Designing a minibinder against a bacterial phosphohistidine phosphatase

A phenylalanine sat in a strand near the C terminus of the target, a phosphohistidine phosphatase from a Verrucomicrobiales bacterium. That strand, with the leucines and charged residues around it, formed the site for a 79-residue minibinder. Every structure and binding effect described here, however believable, came from computation and not from measurement.

Target sequence: MADKHLILVRHAKSSWTDPRLPDHDRPLNARGMRNAPLMGARVQALGILADALITSSALRARTTAEHFLDALDPTPAKLRVEWDLYHADVATWLAFMETLPDTWSSVMAFGHNPGLTELAADVWDLPVNNVPTCGVLCLTFTGPTWKETATRHPVTALFDYPKNPSNLPEVLR

Starting binder sequence: MLYRLIYVLEDGRTGWIDGRNLPEMVLQARNAARRLGLDGVREWVADASRRRPASPERARRLSDEEAAAMAEAVEERRR

In the starting model, the binder's second strand ran alongside the target's strand. Binder T14, W16 and D18 made backbone hydrogen bonds with target F159, A157 and V155, respectively. Nearby, binder D11 formed a salt bridge with target R42, while binder I6, V8 and W44 gathered around target L172. Each candidate carried a pair of edits to the best design so far, which at first was this starting sequence.

The first candidate combined R13A with W44I and ranked far lower. Binder R13, in the second strand, had formed a salt bridge with target D160, lain against L158 and hydrogen-bonded to the backbone of target R42, close to that residue's like charge. Binder W44, in the third strand, had covered target L172. Both edits shortened side chains at the interface, but the variant could not be placed reliably, so the loss could not be traced to either. Neither was kept.

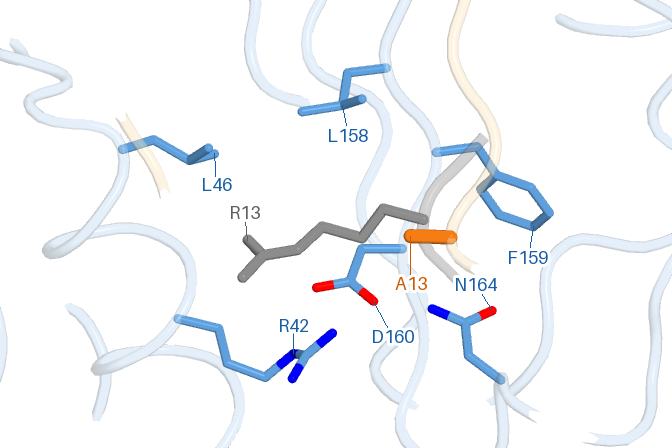
R13A is overlaid on the earlier pose near target R42, L158 and D160, with the old side chain gray, the new one orange and target residues blue. These views use one predicted model apiece and draw its polar contacts as dashes; a bond that most other predictions lack is treated as absent in the text.

I17T together with E57Y made the modelled interaction much weaker. Binder I17 had rested against target T156 from the second strand, and E57, in a loop, had only grazed target V171. Threonine offers less nonpolar surface than isoleucine, and tyrosine is bulkier than glutamate. Either might have mattered, but no dependable pose emerged to show it, and the starting design stayed in place.

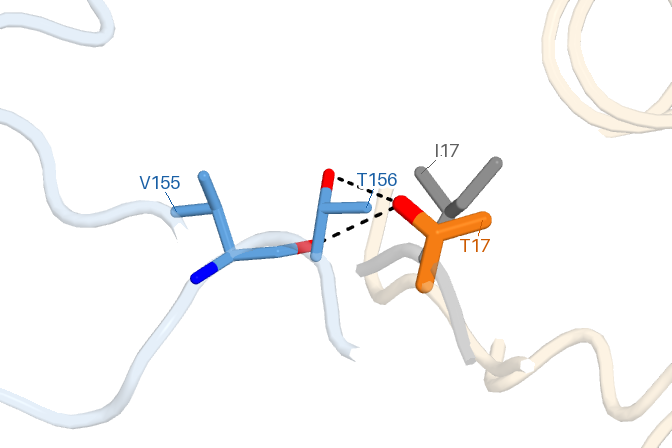
I17T is shown beside target V155 and T156.

Pairing R13A with W16Y also brought a large predicted loss. The ring of binder W16 had lain among target P127, V128, A157 and F159, a nonpolar patch that might accommodate a tyrosine hydroxyl poorly. The binding mode was again uncertain, and because R13A had already appeared in a low-ranking candidate, the tyrosine could not be singled out.

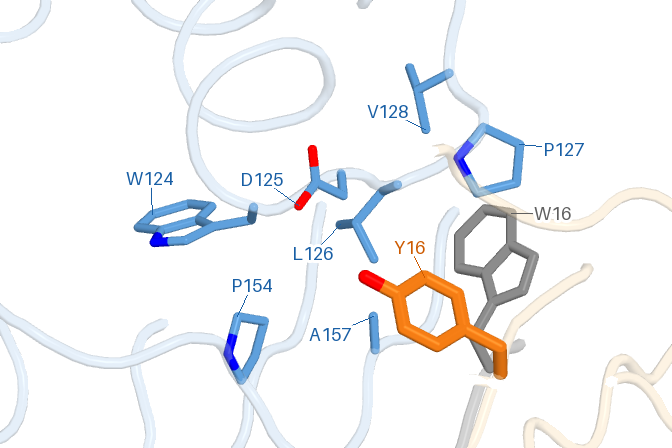
W16Y is overlaid on the earlier pose near target L126, P127, V128 and A157.

With R13P and T14V, predicted affinity was much higher. Binder P13 touched target D160, giving up the arginine's salt bridge and hydrogen bond but also removing a positive charge from beside target R42. Binder V14 kept the backbone hydrogen bond to F159, and with a methyl group in place of the threonine hydroxyl it made nonpolar contact with target P169 and L172. In the adjoining turn, binder D11 gained a salt bridge with target K163, and G12 a backbone hydrogen bond to Y161. Binder R4 lost its bond to the backbone of target D125, and L36 its contact with A45. Proline may have fixed the turn in a useful shape, although the edits were not tested apart. Both were carried forward in the new best design so far.

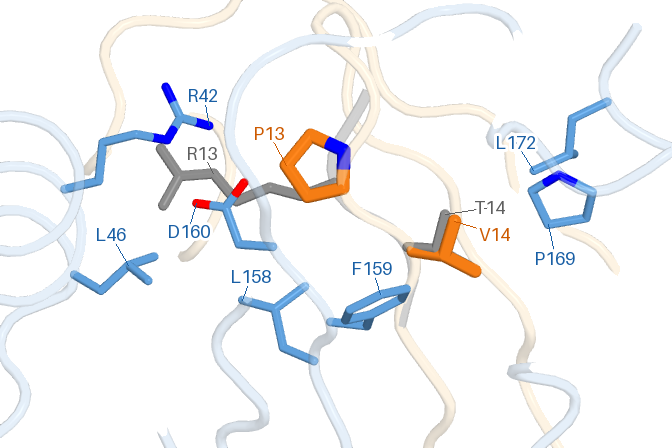
R13P and T14V are shown with target R42, F159, D160, P169 and L172.

The next candidate carried P13R and R42E, and the modelled interface deteriorated sharply. The restored arginine regained its salt bridge with target D160, along with its closeness to the like charge of target R42. Binder D11 lost target K163, and V8 lost L172, although I6 picked up L172 and R4 regained its bond to D125. Binder position 42, in the third strand, had no consistent target contact before or after. The changes near the turn suggested that proline suited position 13 better, but the charge reversal at 42 could have contributed. Both edits were dropped.

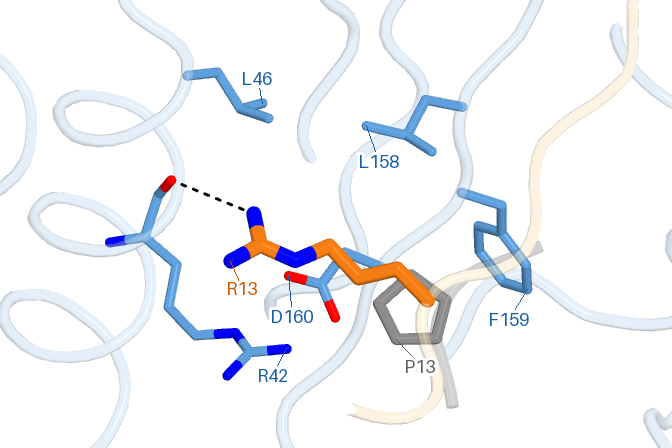
P13R is shown near target R42, L158 and D160.

G15M with R35W ranked far below the best design so far. Binder G15, in the paired strand, had made only faint contact with target A157 and L158, and R35, in the first helix, had leaned on target L46. Adding a methionine side chain or a broad tryptophan ring might have crowded the interface, though without a trustworthy pose this remained conjecture.

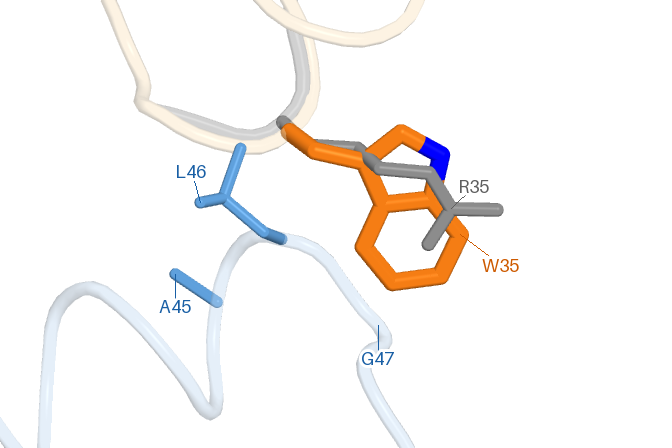
R35W is overlaid on the earlier pose beside target A45, L46 and G47.

W16F and R50G together gave a predicted gain. In the preceding design, binder W16 had touched target L126, P127, V128, A157 and F159. The smaller F16 ring kept L126 and A157 and traded the others for P154, V155 and T156, while the backbone hydrogen bond to A157 held. Binder D11 lost its salt bridge with K163, and V14 its contact with P169. Loop position 50 had no lasting contact with the target as either residue, so a better seat for the ring was the likelier explanation, though an indirect effect of glycine was possible. This became the best design so far, with both edits retained.

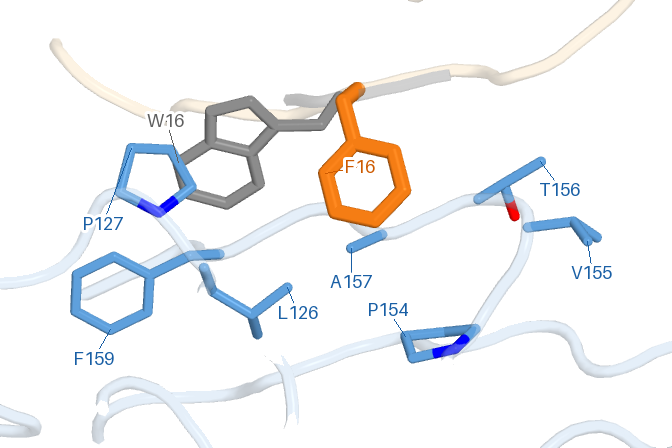
W16F is shown among target L126, P127, P154, V155, T156, A157 and F159.

The modelled interaction became much weaker with Y7F and R42Y. Binder position 7, in the first strand, lay against target L158 with or without its hydroxyl. Binder R42 had been hydrogen-bonding to the backbone of target L172 in the best design so far, and tyrosine made no stable contact in its place. Binder G12 lost its bond to Y161, and F16 exchanged L126 and P154 for P127, while D11 gained a backbone hydrogen bond to target R42. These scattered changes suggested a shift in the whole pose, which could not be assigned to one edit.

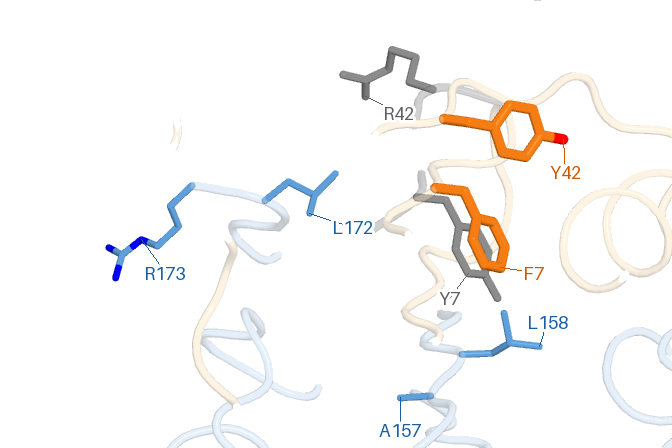
Y7F and R42Y are shown with target A157, L158, L172 and R173.

A candidate with D18N and E57D ranked lower. Binder N18 preserved the backbone hydrogen bond to target V155 but no longer nestled against that residue, and the shorter D57 lost the light touch on target V171. Binder V14 regained P169. These small differences did not clearly explain the result, and the edits were set aside.

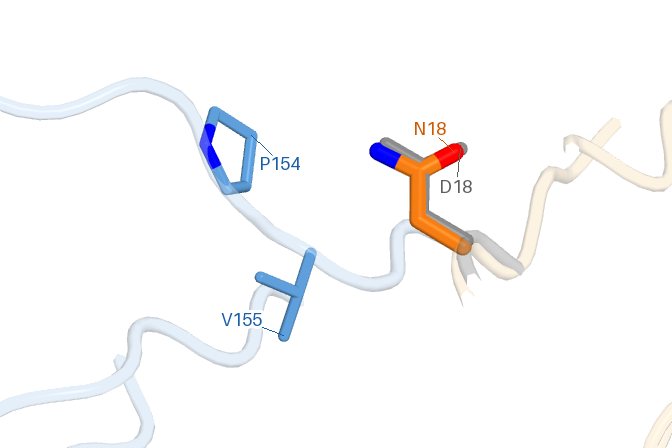
D18N is shown beside target P154 and V155.

Predicted affinity was far lower for F16Y with D18S. Both positions belonged to the paired strand, with F16 in its largely nonpolar recess and D18 against target V155. The model settled on no credible arrangement. Tyrosine at 16 had now accompanied a large loss twice, consistent with an unwelcome hydroxyl, but each time alongside another edit.

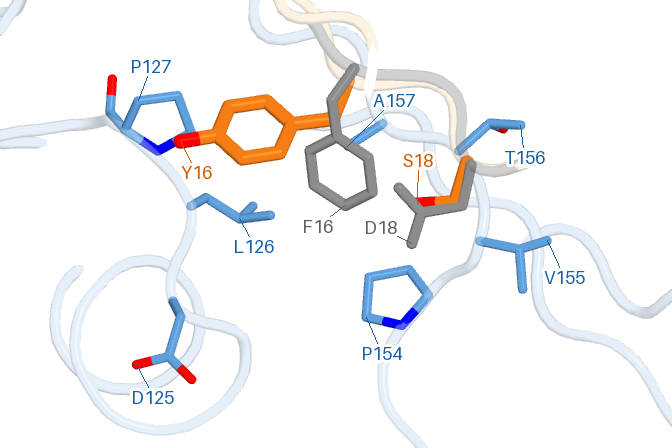
F16Y and D18S are overlaid on the earlier pose near target L126, P154, V155 and A157.

D11N combined with G15D caused the modelled interface to deteriorate greatly. Binder D11 had formed a salt bridge with target R42 and touched K163, and asparagine removed the charge that complemented them. Aspartate at 15 introduced a charge where glycine had sat next to nonpolar target A157 and L158. Either could have been costly, and the complex was too uncertain to distinguish them.

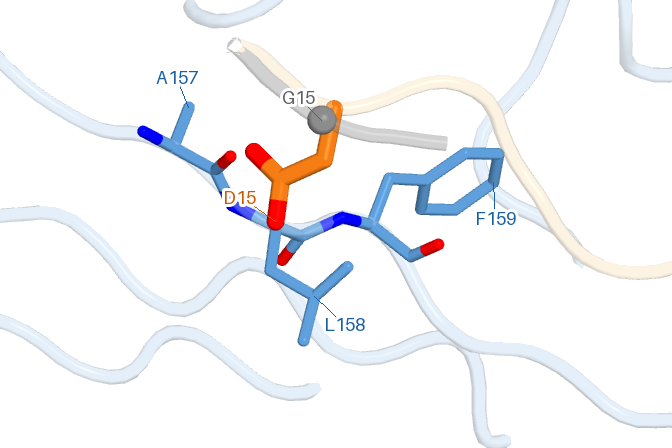
G15D is overlaid on the earlier pose beside target A157, L158 and F159.

F16L and P53A produced a large predicted loss. Leucine is nonpolar but lacks the flat ring that had reached from target L126 to P154 and A157. Binder P53 had rested on target D125 from a loop, which alanine would probably make more flexible. No reliable pose was obtained.

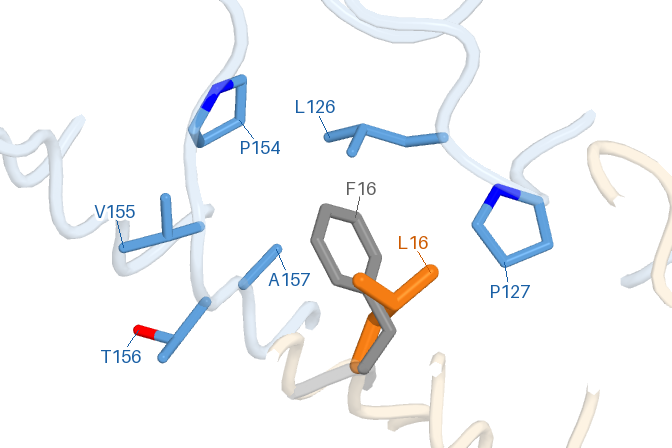
F16L is overlaid on the earlier pose among target L126, P154, T156 and A157.

When F16L was paired with A32E, the candidate likewise ranked far lower, and its placement was unresolved. Binder A32, in the first helix, had only brushed target L46, an unpromising neighbor for a carboxylate. Still, a similar result with different partner edits suggested that leucine was a poor substitute for the ring at 16.

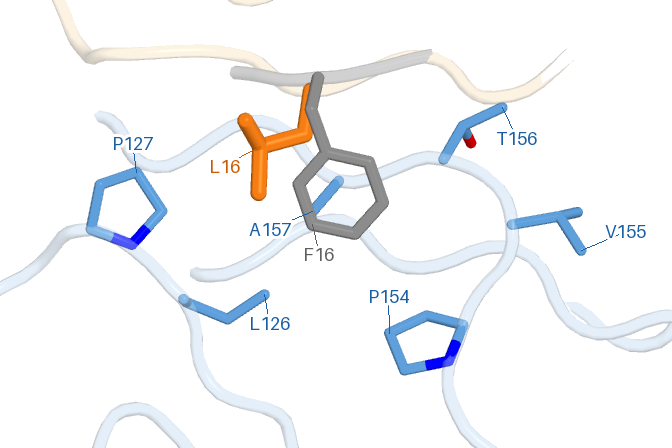
F16L is overlaid on the earlier pose near target L126, P127, V155 and A157.

P13L with R42K made the modelled interaction far weaker. Binder L13 touched target L158 as well as D160, but farther along the strand F16 lost P154, V155 and T156 and moved toward P127. Binder K42 did not keep the arginine's hydrogen bond to the backbone of target L172. The extra nonpolar contact at 13 had evidently not secured the rest of the interface.

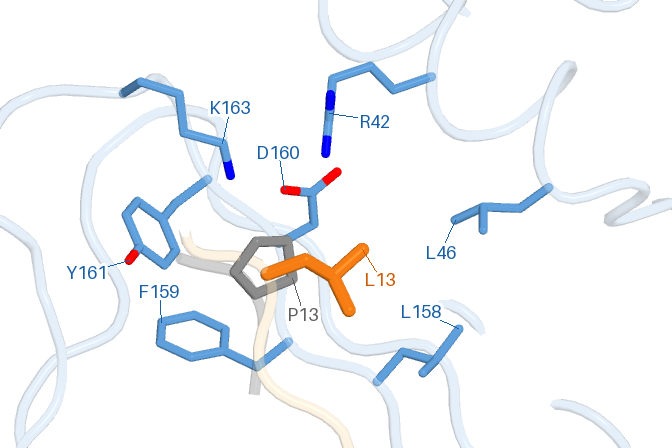
P13L is shown near target R42, L158, D160 and Y161.

A32V with R42K left predicted affinity about the same, and the best design so far was retained. Binder V32 reached target L158, whereas alanine had merely skimmed L46, and K42 again lacked the bond to L172. Unless valine was offsetting a penalty, that bond was dispensable, which pointed to P13L as the main cause of the preceding loss.

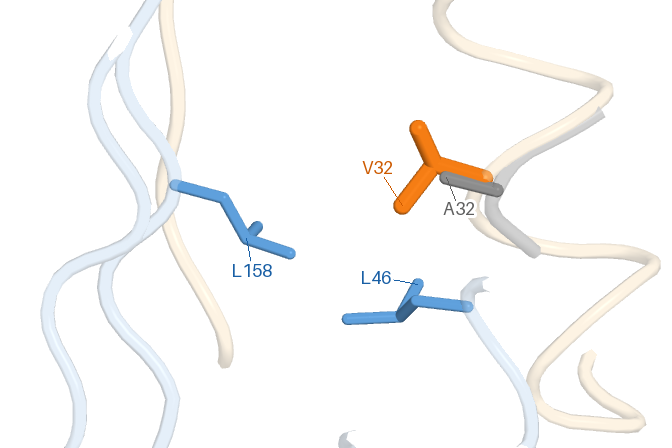
A32V is shown with target L46 and L158.

The best design overall thus carried R13P, T14V, W16F and R50G. It ranked far higher than the starting design, and its interface was predicted with confidence.

Final binder sequence: MLYRLIYVLEDGPVGFIDGRNLPEMVLQARNAARRLGLDGVREWVADASGRRPASPERARRLSDEEAAAMAEAVEERRR

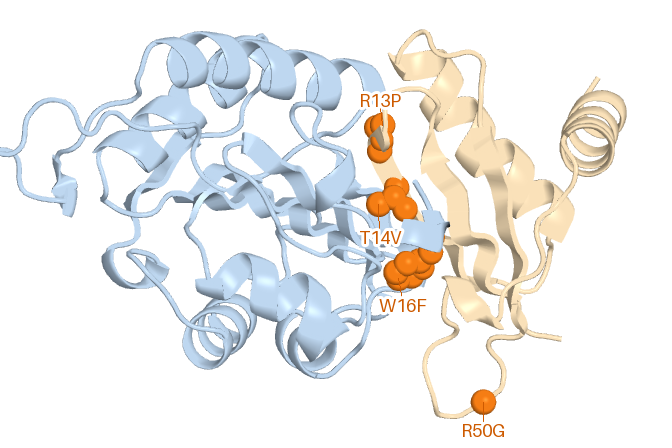
The final complex is shown with the target pale blue, the binder pale orange and side chains that differ from the start as orange spheres.

The predictions favored a binder that paired with the target's strand through backbone hydrogen bonds from positions 14, 16 and 18 to F159, A157 and V155. Along that stretch, the best-ranked combination was proline at 13, valine at 14, glycine at 15, phenylalanine at 16, isoleucine at 17 and aspartate at 18. It was supported by an acidic D11 facing target R42 and K163, a backbone bond from G12 to Y161, and nonpolar surface from binder Y7 on target L158, V8 and W44 on L172, and R35 and L36 on L46. With the caution that every edit was tested in a pair, the models argued against replacing the proline at 13 with a long side chain, putting bulk or charge at 15, using tyrosine or leucine at 16, and neutralizing D11.